Biochemist: The target is Caenorhabditis elegans Rap guanine nucleotide exchange factor 1 (epac-1): CGYSVMAGKAEKILEYVLETRIDALGDDISELDVFVEDFILTHDAFMPDNTVCNFLKSYYFRTPYRATRDSITDSCTEEVRCKRRVVQFVYVWCSLLRVNFFLNPVTNSFVEELFCHVIDDRKRLGGMEDILTRIGSIR

The starting minibinder is: DPFKLLRKARQYMSEGQHDRALDVLEKALSIDPDDPYVWYFMGWVYRKMGDLEKAAEHFERAVELAPDDELYLKFLARVYEELGRKEEAEKLYERARELE

Folding the sequences together gives this model.
Amino acid sequence: CGYSVMAGKAEKILEYVLETRIDALGDDISELDVFVEDFILTHDAFMPDNTVCNFLKSYYFRTPYRATRDSITDSCTEEVRCKRRVVQFVYVWCSLLRVNFFLNPVTNSFVEELFCHVIDDRKRLGGMEDILTRIGSIR
Amino acid sequence: DPFKLLRKARQYMSEGQHDRALDVLEKALSIDPDDPYVWYFMGWVYRKMGDLEKAAEHFERAVELAPDDELYLKFLARVYEELGRKEEAEKLYERARELE
């Protein structure tokens, strides 16, 4: 009863984290953010790892302007931004959990899957080089 | 199993049960008292409880065990700032930046 309602709220919280807190870190991803720390260290009780990973995968593949815009440049820029947010979040996630991130087969296999998606996307999207470097450094 | 103990501590923290989280983390320390991650996590718990002095003590132990870990340095520095120990915090932030 509470789990499915909390899952909807959890997804909105994670979306906020990606769009506001992760973006605010910018290139200095090593800075601490209390909101991001709280989410990453406690989400297990209200948003299981596989649910977080599924949301992140869905967010990674967003093309926010595809249906409503004629501008290819705006669509490509926002698409890459969504991918950057996900990879930056995963970087912080593994940094805070350390070995416990990689001992968890769900999060460990998600990193491998995400890496493959970044490689594929670099073939068609410019501006993916920093994202590839970051996901590669997690592996 | 230290991994299960840490997951249980995270669950207790999400439920606001700070004392139960600490009990489980103390069990993790009895298994490996030199694990800097457990000391760091306990420091984080004490900070959430508002006990900045104990947070600093536990972060200091994590830094002692892993002196070149920029994350632990930054967590300790932030607690020092909150305690008003700004010069000590600034030195730790400088050390952390040198390790990037």
């Amino acid at each position: 009863c509470g789990y499915s309602v909390m899952a909807g709220k959890a997804e909105k919280i994670l979306e906020y984290v990606l769009e506001t807190r992760i973006d605010a870190l910018g290139d200095d991803i090593s800075e601490l953010d209390v909101f991001v720390e709280d989410f990453i260290l406690t989400h297990d009780a209200f948003m299981p790892d596989n649910t977080v990973c599924n949301f992140l995968k869905s967010y990674y593949f967003r093309t926010p302007y595809r249906a409503t815009r004629d501008s290819i440049t705006d669509s490509c820029t926002e698409e890459v931004r969504c991918k950057r947010r996900v990879v930056q979040f995963v970087y912080v996630w593994c940094s805070l959990l350390r070995v416990n991130f990689f001992l968890n087969p769900v999060t460990n296999s998600f990193v491998e899957e995400l890496f493959c998606h970044v490689i594929d996307d670099r073939k068609r999207l410019g501006g993916m080089e920093d994202i590839l470097t970051r996901i590669g450094s997690i592996r | 199993d230290p991994f299960k103990l840490l997951r249980k501590a995270r669950q207790y923290m999400s439920e606001g049960q700070h004392d139960r989280a600490l009990d489980v983390l103390e069990k993790a320390l009895s298994i490996d008292p030199d694990d800097p991650y457990v000391w760091y996590f306990m420091g984080w718990v004490y900070r959430k409880m508002g006990d900045l002095e104990k947070a600093a003590e536990h972060f200091e132990r994590a830094v002692e065990l892993a002196p070149d870990d920029e994350l632990y340095l930054k967590f300790l520095a932030r607690v020092y700032e909150e305690l008003g120990r700004k010069e000590e915090a600034e030195k730790l932030y400088e050390r952390a930046r040198e390790l990037e």

Structural biologist: The structures, and every verdict on whether binding rises, falls or holds, are computed rather than measured.

Biochemist: The binder's Tyr37 lies against target Leu97 and Arg98 and hydrogen-bonds to the target's Leu96 backbone. Would phenylalanine in its place hurt binding?

Structural biologist: No, it's predicted to help, and this becomes the parent, the design that further mutations build on. Phe37 keeps the packing, while binder Tyr40 takes over the hydrogen bond and binder Leu6 meets target Asn100. The hydroxyl seems dispensable.

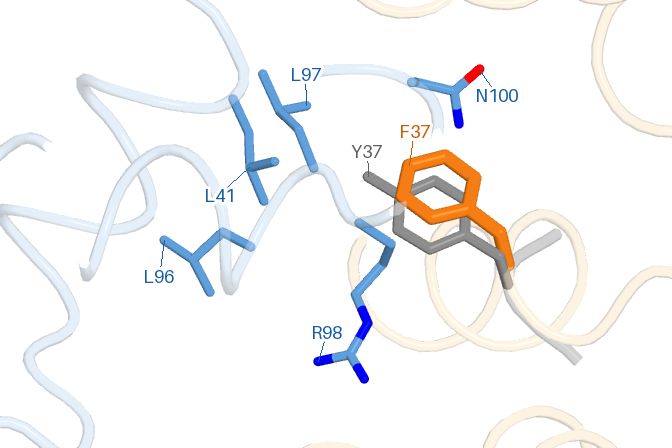
Phenylalanine (orange) in place of binder Tyr37 (gray), with target Leu96, Leu97 and Arg98 (blue). Each close-up shows one of several predicted models, with close polar atoms joined by dashes; the discussion ignores those that don't recur across predictions.

Biochemist: Say what leucine, tyrosine and tryptophan do in place of Met13, Phe37 and Phe75, respectively. Met13 grazes target Thr42, Phe37 touches target Leu97 and Arg98, and Phe75 contacts target Leu32, Glu37 and Leu96.

Structural biologist: They greatly loosen the predicted interaction. The binder can't be placed reliably, so no contacts explain why.

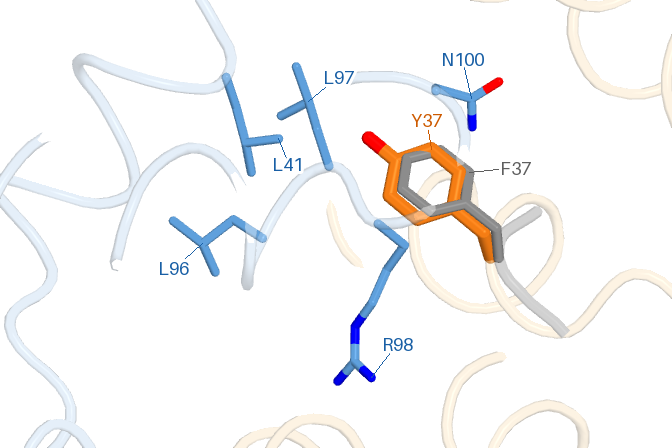
Tyrosine in place of binder Phe37, with target Leu96, Leu97 and Arg98.

Biochemist: With leucine in place of Phe75 instead, and the same mutations at 13 and 37, should the binder keep, gain or lose binding?

Structural biologist: It's expected to lose a great deal. Tyr37 reclaims the backbone bond from binder Tyr40, and Leu75 reaches only target Leu32. The smaller side chain may underfill that site.

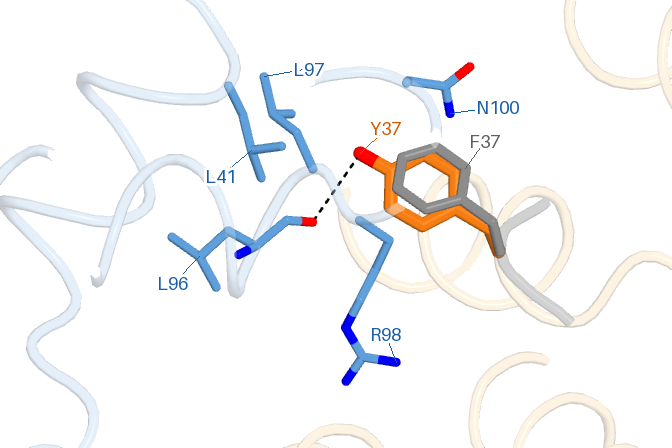
Tyrosine in place of binder Phe37, near target Leu96 and Arg98.

Biochemist: Binder Phe41 rests on target Leu41. Does tryptophan in its place, again with Leu13 and Tyr37, weaken binding?

Structural biologist: Yes, severely, the prediction says. Trp41 touches target Leu41 and Leu97, but binder Arg7 loses its salt bridge to target Asp44. The bulkier ring may shift the fit.

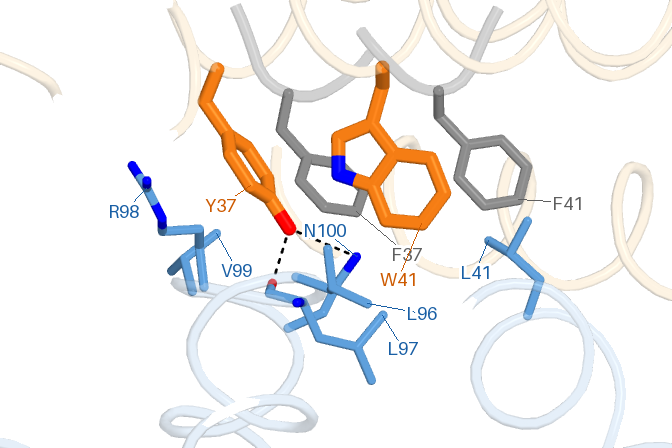
Tyrosine and tryptophan in place of binder Phe37 and Phe41, with target Leu41 and Leu97.

Biochemist: Would Leu13 and Tyr37 hurt alongside lysine in place of Gln11, which skims target Ala45?

Structural biologist: No real effect is predicted, so the parent stays. Lys11 only brushes target Asp44, and Leu13 meets target Leu41. Since the shared pair is tolerated here, the earlier losses probably trace to binder positions 75 and 41. The Arg7 bridge disappears here too, so losing it hardly explains the previous round.

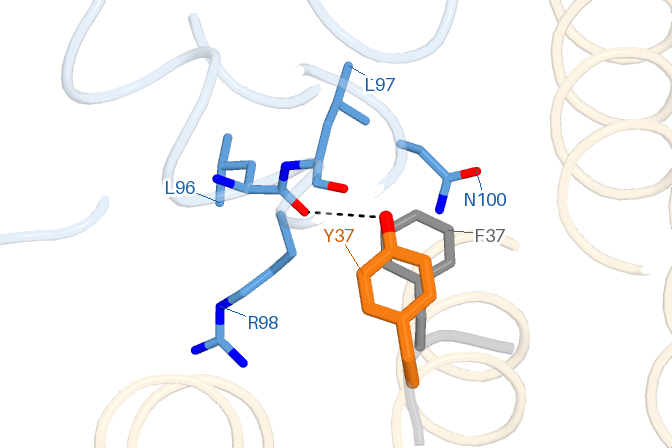
Tyrosine in place of binder Phe37, beside target Leu96 and Leu97.

Biochemist: Say what leucine alone does in place of Met13, with its faint contact to target Thr42.

Structural biologist: It tightens the modelled interaction and is carried forward. Leu13 settles against target Leu41, binder Phe3 reaches target Leu103, and binder Ser14 meets target Asp44 and Ala45. The branched side chain may seat the first helix better. Lys11 or Tyr37 presumably offsets this gain in the previous round.

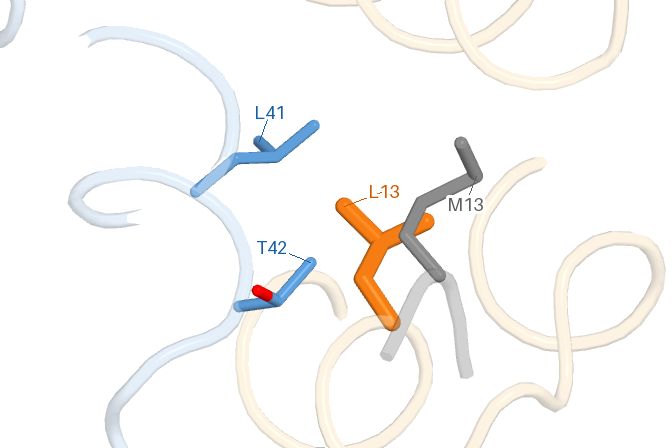
Leucine in place of binder Met13, with target Leu41 and Thr42.

Biochemist: Is binding kept, gained or lost with tyrosine in place of Phe37 and phenylalanine in place of Leu71, which touches target Leu96 and Arg98?

Structural biologist: It's expected to be kept, and the parent stands. Phe71 has the same partners, so there seems to be room for a ring, with no evident reward.

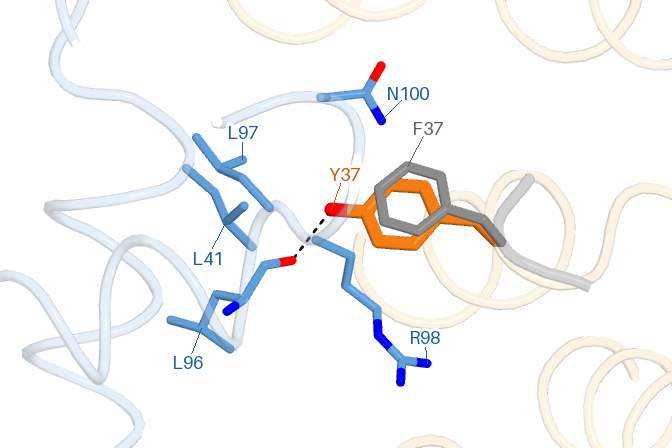
Tyrosine in place of binder Phe37, with target Leu96 and Arg98.

Biochemist: Does tyrosine in place of both Phe37 and Phe41, the rings on target Leu97 and Leu41 respectively, weaken binding?

Structural biologist: Yes, predicted binding falls sharply. Tyr41 still touches target Leu41, and the contacts don't explain the drop. Burying a hydroxyl beside that leucine could be costly.

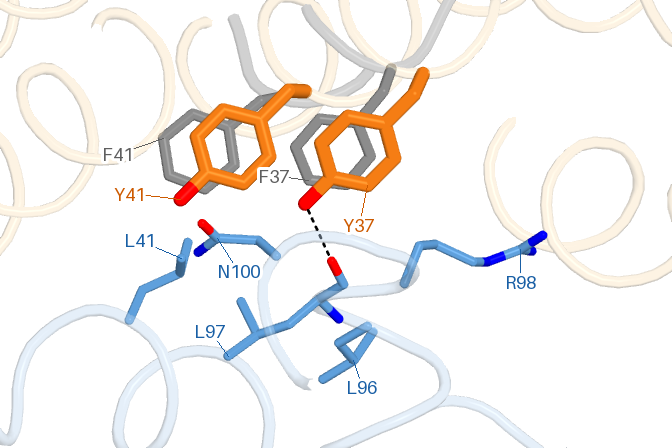
Tyrosines in place of binder Phe37 and Phe41, with target Leu41 and Leu97.

Biochemist: Binder Trp44 spans target Glu37, Leu41, Leu96 and Leu97. Would tyrosine in place of both Trp44 and Phe37 hurt how the binder sticks?

Structural biologist: Yes, it's predicted to hurt badly. Tyr44 hydrogen-bonds to target Asp38 but keeps only Leu41 of those partners. The broad indole probably covers this hydrophobic patch better, though Tyr37 may share the blame.

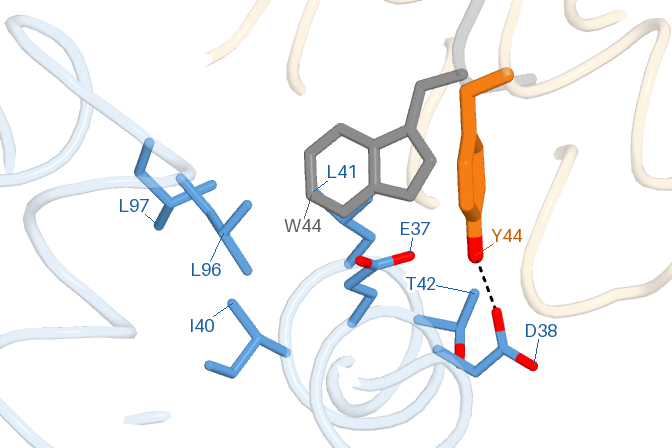
Tyrosine in place of binder Trp44, with target Glu37, Asp38, Leu41, Leu96 and Leu97.

Biochemist: Say what tryptophan in place of Tyr40 and lysine in place of Glu100 do. Tyr40 bonds to the target's Leu96 backbone, while Glu100 bonds to target Ser30 and sits near the like-charged target Asp28.

Structural biologist: They slightly tighten the computed interaction, giving a new parent. Trp40 lies against target Leu41 and Leu96, and Lys100 forms a salt bridge with target Asp28, though binder Leu13 leaves target Leu41. Either added hydrophobic packing or better charge matching could be responsible.

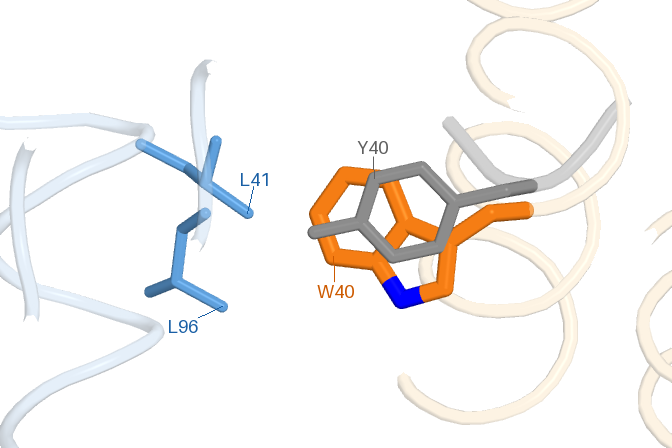
Tryptophan in place of binder Tyr40, with target Leu41 and Leu96.

Biochemist: Binder Tyr72 touches target Arg98, and binder Arg78 lies on target Leu32 while pairing with target Glu37. I'd like to know how binding fares with lysine in place of Arg78 and glutamine in place of both Tyr72 and Lys100, the partner of target Asp28.

Structural biologist: A heavy loss is expected. Gln72 scarcely reaches target Arg98, neither Lys78 nor Gln100 holds a lasting contact, and binder Lys74 loses its hydrogen bonds to target Ser30. Positive charge alone may not replace arginine's reach, but the mutations' effects can't be separated.

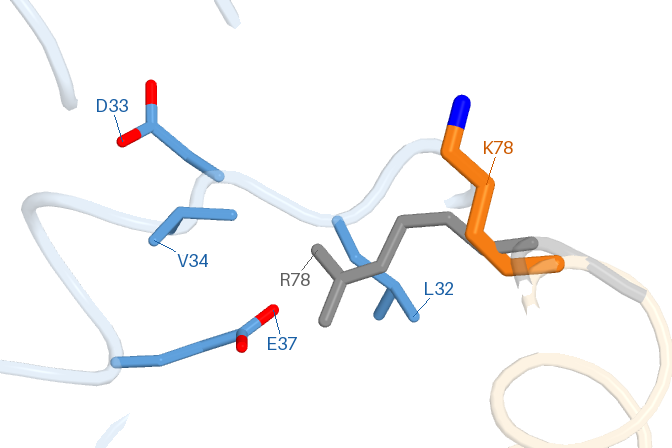
Lysine in place of binder Arg78, with target Leu32 and Glu37.

Biochemist: In the parent, Lys74 hydrogen-bonds to the side chain and backbone of target Ser30 and leans on target Leu32. Does asparagine in its place weaken binding?

Structural biologist: Yes, it's predicted to. Asn74 touches target Ser30 without those bonds, and binder Phe75 and Arg78 both slip off target Leu32. Asparagine is probably too short to hold this target loop.

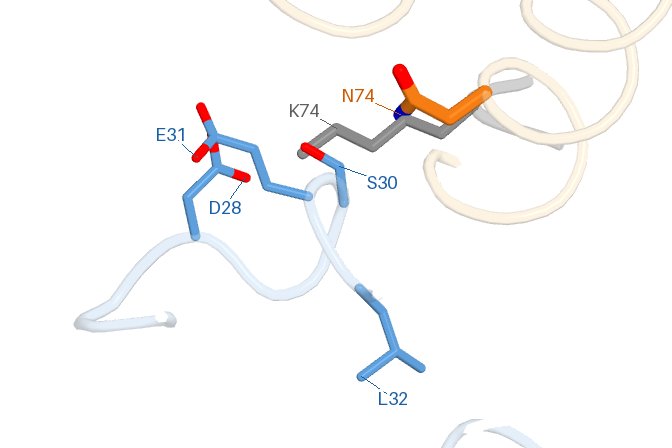
Asparagine in place of binder Lys74, with target Ser30 and Leu32.

Biochemist: Would it hurt to put tryptophan in place of Phe37, on target Leu97 and Arg98, and glutamate in place of Lys100, paired with target Asp28?

Structural biologist: No, predicted binding is about level, and the parent remains. Trp37 keeps the packing and bonds to the target's Leu96 backbone, while Glu100 faces a like charge again. Either the salt bridge matters little or Trp37 compensates.

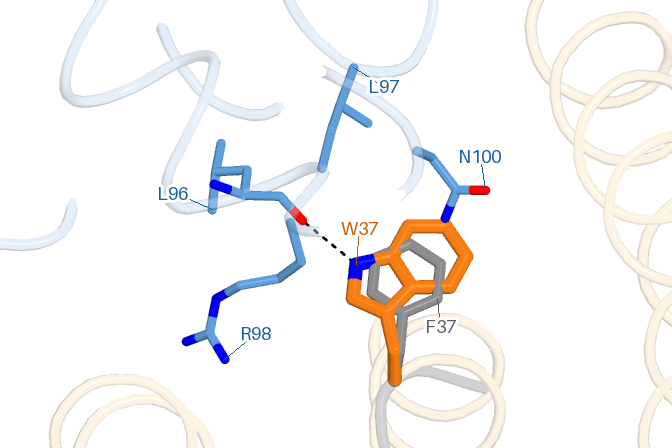
Tryptophan in place of binder Phe37, with target Leu96, Leu97 and Arg98.

Biochemist: Say what tryptophan does in place of Leu6, which touches target Asn100, together with tyrosine in place of Phe37 and glutamate in place of Lys100.

Structural biologist: Nothing notable; the modelled interaction holds, and the parent is unchanged. Trp6 adds target Leu97, Tyr37 bonds to the target's Leu96 backbone and Glu100 to target Ser30. The bridge to target Asp28 goes, and binder Trp40 loses target Leu41, so gains and losses may cancel.

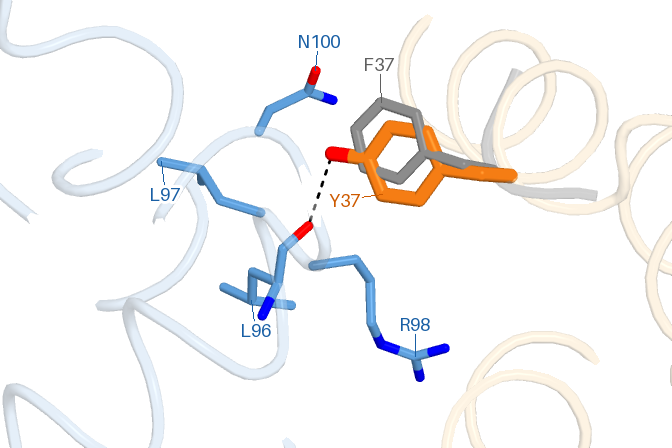
Tyrosine in place of binder Phe37, with target Leu96, Leu97 and Asn100.

Biochemist: Which design is best overall?

Structural biologist: The one carrying Leu13, Phe37, Trp40 and Lys100, predicted to bind far better than the start: DPFKLLRKARQYLSEGQHDRALDVLEKALSIDPDDPFVWWFMGWVYRKMGDLEKAAEHFERAVELAPDDELYLKFLARVYEELGRKEEAEKLYERARELK

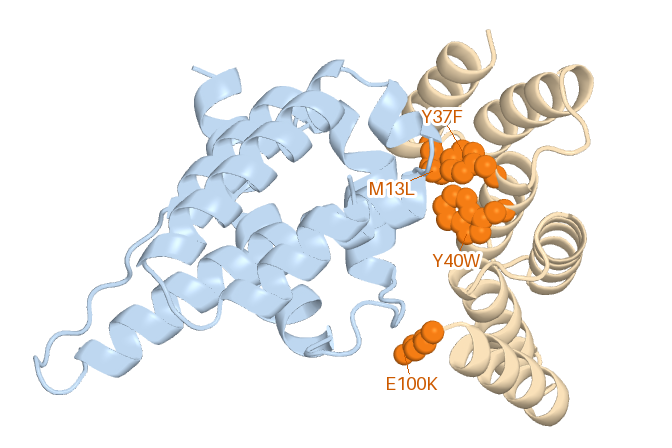
The final complex, with the target pale blue, the binder pale orange and side chains that differ from the start as orange spheres.

Biochemist: What does this target want from a binder?

Structural biologist: The predictions favor an aromatic core, binder Phe37, Trp40, Phe41, Trp44 and Phe75, over target Leu32, Leu41, Leu96 and Leu97, with leucine preferred to methionine at binder position 13. Around that core they favor long, positive side chains: Lys74 at target Ser30, Arg78 at target Glu37 and Lys48 at target Asp38. The case for Lys100 is weaker.

Binder positions 6, 37 and 71 appear to tolerate larger rings, although phenylalanine beats tyrosine at 37 when compared alone. The predictions argue against shortening Lys74. Less certainly, because these mutations come in combinations, they also disfavor resizing Phe75, adding bulk or a hydroxyl to Phe41, shrinking Trp44, and giving up Tyr72 and Arg78.